Q: How does a small helical binder cover a patch of greasy, aromatic β-strand side chains while also accommodating the polar and charged groups around it? That is the problem posed by this site on a bacterial EthD domain-containing protein.

The target sequence is: MLGSKPYLLVRASLDPSVMEDFQRWYGEIHLPHMMDIPGIVRAYRTDWTRGGTNWAAFYEFDNEESIQEALASPQARVARLDWERWLPHVSELTVEVYASLSPLPTYHHWN

The starting 80-residue minibinder is: EEKSPYPLNEEQERIFRRLERIKEMAERIKNERIRKRLLGNVELLLLFFFALVGNGVSDFSEVVSAAEKLERIVERYLSQ

Predicted complex (target, then binder):
């Protein structure tokens, strides 16, 4: 219903020493790859620092029916592989899919 | 009391305080499984709210709608 959309949530704990380079790379390389994934329509990143992770991005899907096809796409595989260059600097990386941001969301691991 | 990592305008401050109040209420739920689940939902909404603020979004209706629903659920478990 209104105001309830599906999301992919990526959270990471990045070595602070690489954060500036990571954010530049994200904007120049990774974000375009994510936006090429069929069904992803918006992205919101944040580096707000409370808690165990220090970087996150929400990716809005157009609708719930497109989620599985989007995650299985060649474009999603490219986006997943983008992270390999950063893994030596990442102590935690989680990927979750939410059918909505409702109080009892459907939870899936991607990858 | 948690502080926002961003300066917030009046509307944003109101939303943040509402989410923090819901978090405080949920912490009082006796059933551990329900408490953990609802606290997880509040933390997810806080993260989403800050992502929207940091990206210059001006429409918080999705956050507000989810917060209202979550508040009603938390209140129900506290009054049972």
């Amino acid at each position: 219903m209104l105001g309830s959309k599906p999301y992919l949530l990526v959270r990471a704990s990045l070595d602070p020493s690489v954060m500036e380079d990571f954010q530049r790379w994200y904007g120049e390389i990774h974000l375009p790859h994510m936006m090429d994934i069929p069904g992803i329509v918006r992205a919101y990143r944040t580096d707000w620092t409370r808690g165990g992770t220090n970087w996150a991005a929400f990716y809005e899907f157009d609708n719930e029916e497109s989620i599985q096809e989007a995650l299985a796409s060649p474009q999603a595989r490219v986006a997943r592989l983008d992270w390999e260059r950063w893994l030596p600097h990442v102590s935690e990386l989680t990927v979750e899919v939410y059918a909505s941001l409702s109080p009892l969301p459907t939870y899936h691991h991607w990858n | 009391e948690e502080k926002s990592p961003y300066p917030l305008n009046e509307e944003q401050e109101r939303i943040f305080r509402r989410l923090e109040r819901i978090k405080e209420m949920a912490e009082r739920i006796k059933n551990e499984r329900i408490r953990k689940r609802l606290l997880g939902n509040v933390e997810l909404l806080l993260l989403f709210f800050f992502a929207l603020v940091g990206n210059g979004v001006s429409d918080f209706s999705e956050v507000v709608s989810a917060a209202e629903k979550l508040e009603r659920i938390v209140e129900r478990y506290l009054s049972q």

A: Its second helix lies across the strands, with its third helix and an early loop reaching the flanking target loops. All structures and binding effects here are computed predictions, not measurements. Each variant makes one substitution in the working design, the best binder so far, and only improvements are kept. Residues belong to the binder unless marked as the target's.

Q: True or false: L52→F would boost affinity for the target.

A: False; predicted affinity drops sharply. In helix 2, L52 rests against target Y44. Phenylalanine also reaches target F58, but Y6, L44 and L47 each lose a contact, suggesting that the ring disturbs the wider fit.

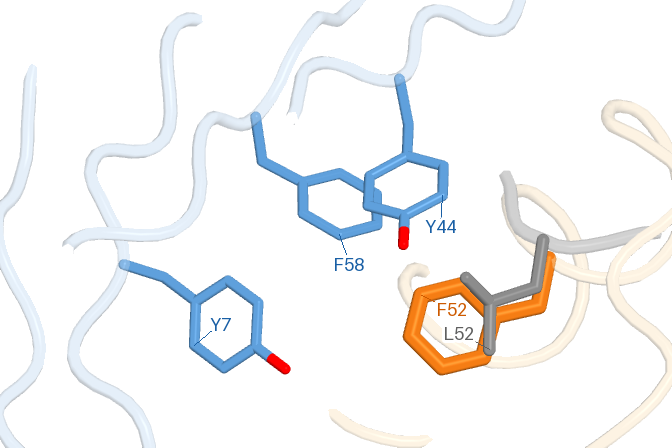
L52→F, with the old side chain gray, the new one orange, and target Y7, Y44 and F58 blue. These views use one predicted model apiece and draw its polar contacts as dashes; only those that persist from model to model count as bonds in the text.

Q: Does A51→Q give better affinity than the working design has?

A: No, much poorer predicted affinity. This helix 2 alanine nestles against target Y44, T46 and F58. With glutamine, no reliable binding arrangement emerges, probably for lack of room.

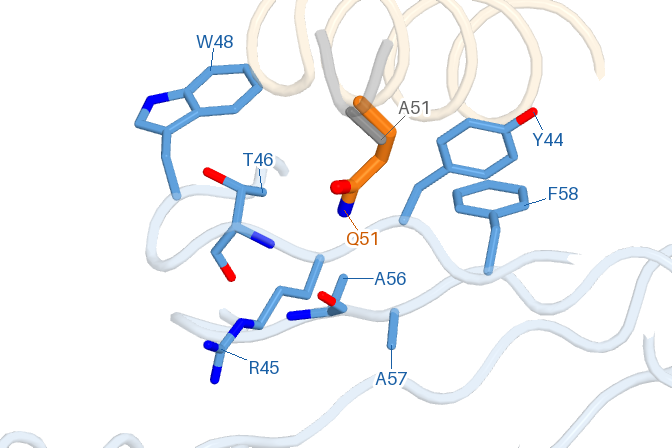
A51→Q with target Y44, T46 and F58.

Q: Up, down or flat: how does Y6→R affect binding?

A: Down, in the prediction. Y6, in the early loop, lies against target W48 and hydrogen-bonds to it. Arginine instead forms a salt bridge with target D47, which apparently cannot replace the tryptophan contact.

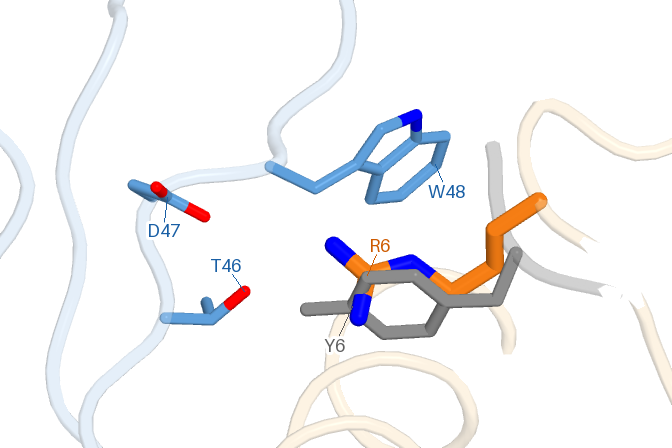
Y6→R with target T46, D47 and W48.

Q: Would the L44→F variant bind less well than the working design?

A: Yes, it is predicted to. L44, on helix 2, meets target F58, Y98 and L101. Phenylalanine adds target L2, Y7 and L9, but the binder shifts, and P5 and Y6 lose interactions with target W48. The extra bulk may unseat the helix.

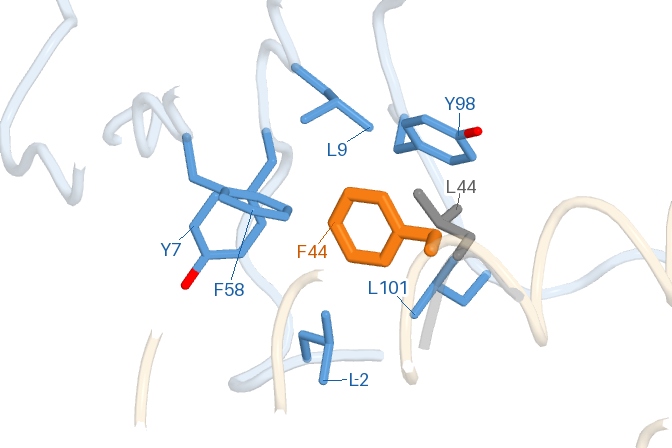
L44→F with target L2, Y7, L9, F58, Y98 and L101.

Q: Can the A51→Y variant out-bind the working design?

A: No, it is predicted to fall far short. Alanine's fit against target Y44, T46 and F58 gives way to an uncertain placement of the binder. As with glutamine, size is the likely problem.

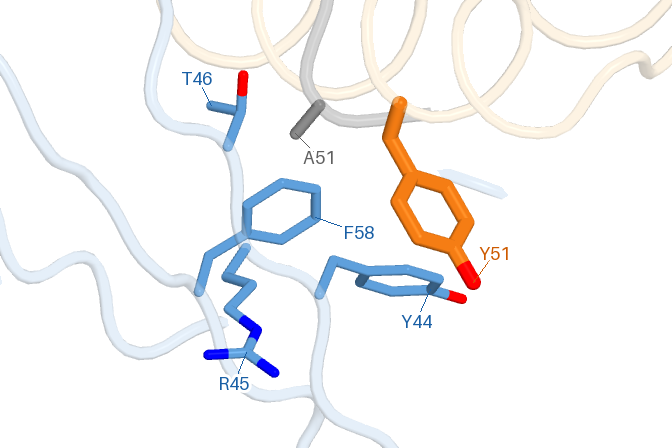
A51→Y with target Y44, R45, T46 and F58.

Q: True or false: N41→Y would raise affinity.

A: False; computed affinity stays level. This helix 2 position trades a hydrogen bond to the backbone of target P103 for packing against that proline, while Y6 loses its hydrogen bond to target W48. The changes seem to cancel.

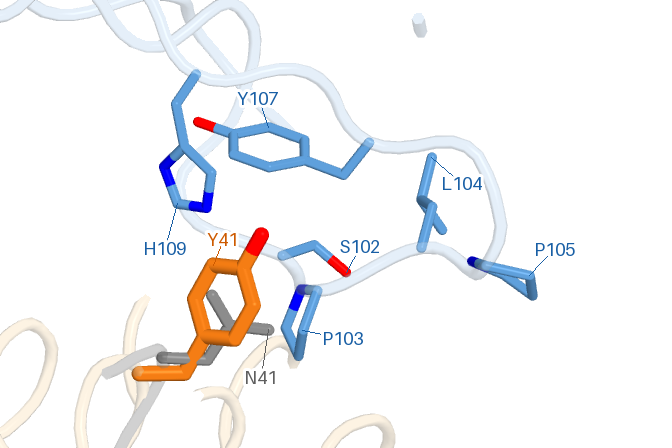
N41→Y with target P103, L104 and P105.

Q: Does G54→Q improve on the working design's affinity?

A: Yes, predicted affinity is better, and Q54 joins the working design. Glycine, late in helix 2, only grazes target W48. Glutamine lies against target T46 and hydrogen-bonds to target T46 and D47, including the latter's backbone. Its amide, both donor and acceptor, appears well suited to this polar edge. Y6 also forms new hydrogen bonds nearby.

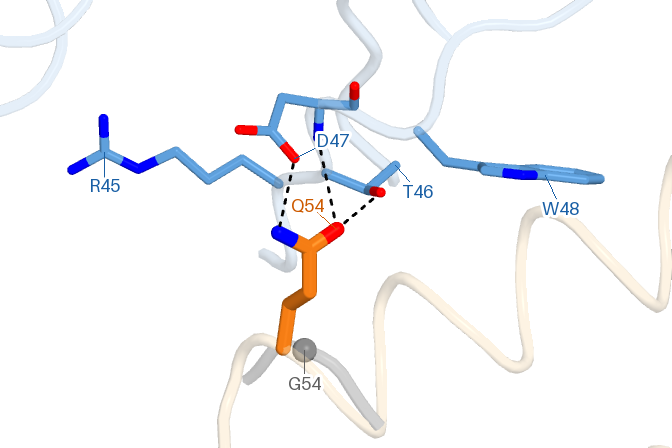
G54→Q with target T46, D47 and W48.

Q: Up, down or flat: what does E62→Y do to binding?

A: Flat, as modelled. On helix 3, E62 touches and hydrogen-bonds to target Y7. Tyrosine still touches that ring, adds target K5 and L101, and hydrogen-bonds to the leucine's backbone instead, apparently an even exchange.

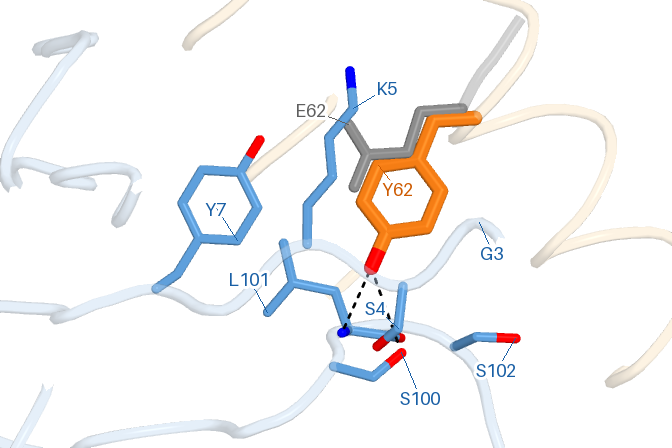
E62→Y with target K5, Y7 and L101.

Q: Would F48→V weaken binding?

A: Yes, greatly, by prediction. From the middle of helix 2, F48 spans target Y7, Y44, F58 and L101. Valine reaches neither tyrosine, so it probably leaves this aromatic hollow underfilled.

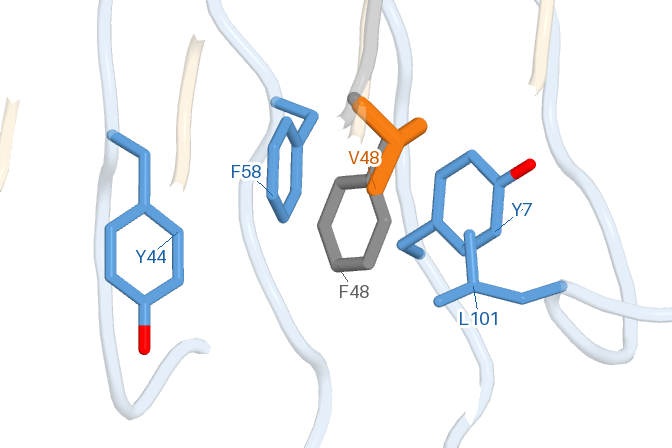
F48→V with target Y7, Y44, F58 and L101.

Q: Can the A66→M variant bind more tightly than the working design?

A: No, the prediction is a tie. A66, on helix 3, just brushes target L101, S102 and P103. Methionine settles against that leucine, but E62 loses its packing against target Y7, perhaps offsetting the gain.

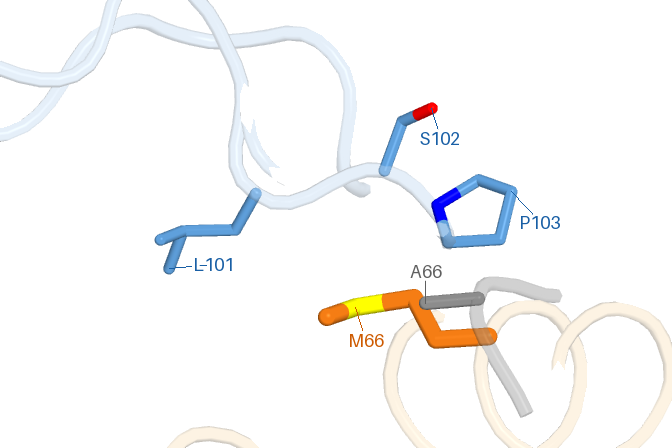
A66→M with target L101, S102 and P103.

Q: True or false: Y6→Q would increase affinity.

A: False; predicted affinity holds steady. Tyrosine's current hydrogen bonds to target D47 and the backbone of target W48 disappear, but glutamine stays against the tryptophan. Arginine did not, which suggests that packing matters most here, though a new salt bridge from E20 to target R50 may also compensate.

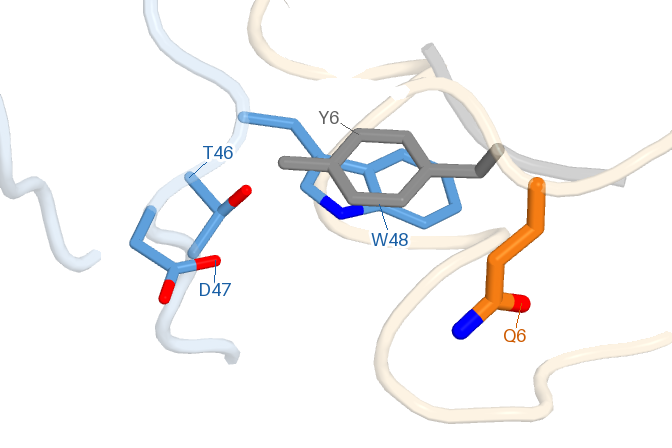
Y6→Q with target T46, D47 and W48.

Q: Does Q54→F give the binder better affinity?

A: No, computed affinity is poorer. Phenylalanine covers target R45, T46 and D47 but cannot make glutamine's hydrogen bonds, supporting the idea that this edge rewards polar pairing.

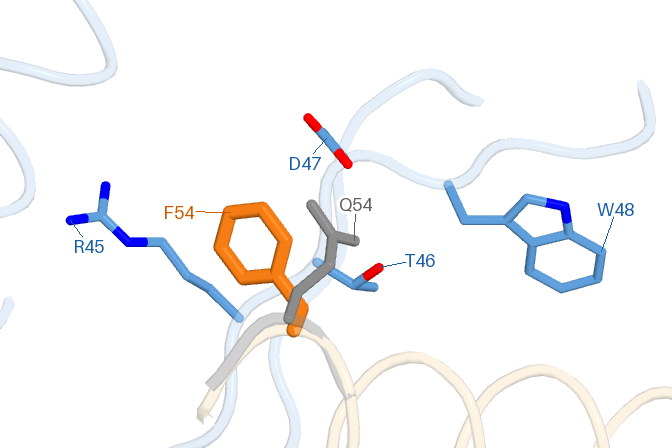
Q54→F with target R45, T46 and D47.

Q: Up, down or flat: where does F48→Y take binding?

A: Down, the prediction says. Tyrosine keeps target F58 and L101 and hydrogen-bonds to target E60, but loses target Y7 and Y44. E62 also lets go of target Y7. Accommodating the hydroxyl seems to cost more than its bond repays.

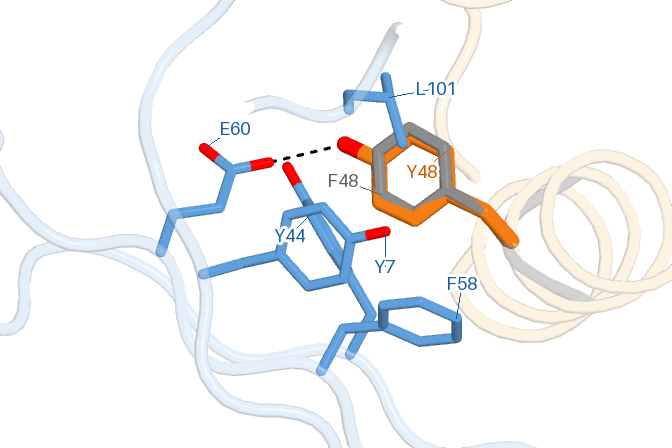
F48→Y with target Y7, Y44, F58, E60 and L101.

Q: Would the E62→W variant bind less well?

A: Yes, far less well, as modelled. Tryptophan contacts target L2 and L101 but gives up glutamate's hold on target Y7, which F48 loses too. Tyrosine at 62 kept that contact and was tolerated, so its loss is a plausible cause.

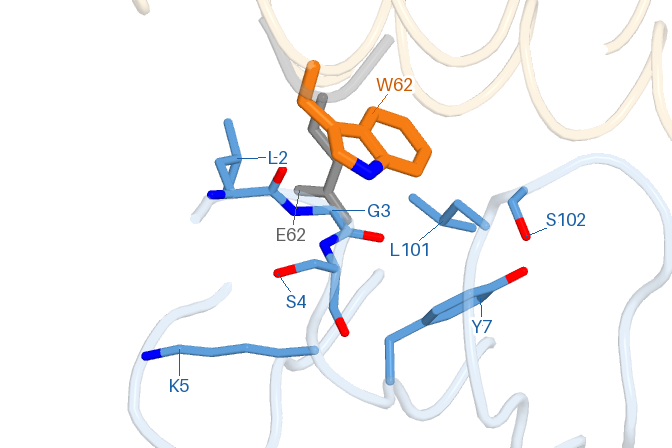
E62→W with target L2, Y7 and L101.

Q: Can the A66→L variant out-bind the working design?

A: Yes, it is predicted to, and L66 is carried forward alongside Q54. Where alanine hardly reached the target, leucine presses against target S4, L101 and S102, and E62 gains contact with target S4. Its branched shape may fill the space between these loops better than methionine's linear chain.

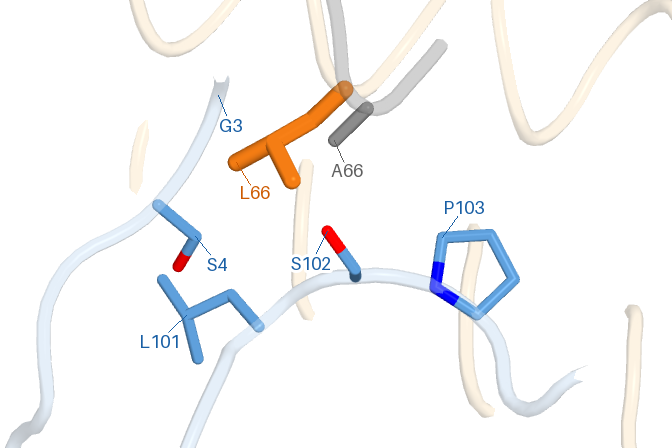
A66→L with target S4, L101 and S102.

Q: True or false: S65→E would strengthen binding.

A: False; expected affinity is about the same. Serine on helix 3 skims target L2, and glutamate only skims target L2 and G3, so neither seems to contribute much.

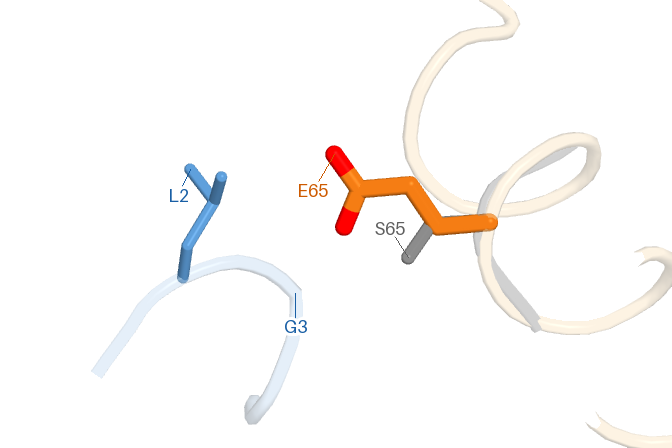
S65→E with target L2 and G3.

Q: Does R37→E bring higher affinity?

A: No, about equal predicted affinity. In the working design, this helix 2 arginine has no lasting target contact, and glutamate scarcely reaches target L104. The position is probably too peripheral for its charge to matter.

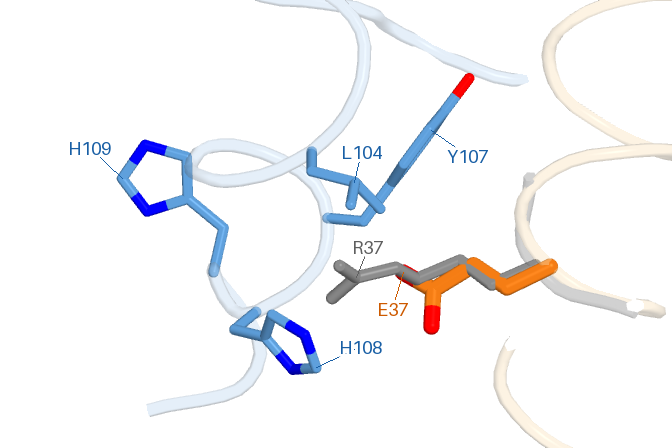
R37→E with target L104, Y107, H108 and H109.

Q: Up, down or flat: how does K23→Q affect binding?

A: Flat, by prediction. K23, on helix 1, sits near the similarly positive target R50. Glutamine removes that pairing without making a stable contact of its own, so any repulsion was presumably weak.

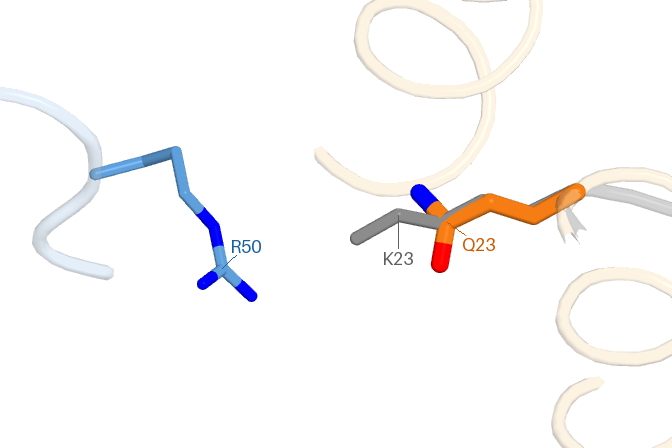
K23→Q with target R50.

Q: Which design comes out best overall?

A: The one carrying G54→Q and A66→L. It is predicted to bind far better than the start, with a confidently modelled interface.

Its sequence is: EEKSPYPLNEEQERIFRRLERIKEMAERIKNERIRKRLLGNVELLLLFFFALVQNGVSDFSEVVSLAEKLERIVERYLSQ

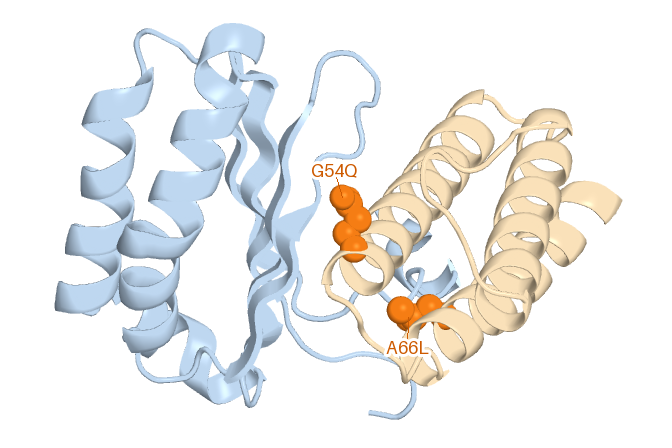
The whole final complex, with the target pale blue, the binder pale orange, and the G54→Q and A66→L side chains as orange spheres.

Q: What does this target want from a binder?

A: The predictions favor a closely fitted hydrophobic helix across the strands: leucines at 44 and 52, phenylalanine at 48 and a small alanine at 51. L47 shares that face, although no variant tests it. Around this core, P5, Y6, L46 and F50 gather on target W48, while K69, L70 and I73 cover target P103.

At the edges, they favor a hydrogen-bonding glutamine at 54 for target T46 and D47, and a branched leucine at 66 beside target L101 and S102. Position 6 does best with a side chain that stays against target W48, and position 62 with one that stays against target Y7.

They disfavor bulk at 51, phenylalanine at 44, 52 or 54, shrinking F48 or giving it a hydroxyl, arginine at 6 and tryptophan at 62. The substitutions at 23, 37, 41 and 65 make little difference. The predicted gains come where a very small residue gives way to one that reaches the target with suitable shape and chemistry while leaving the core in place.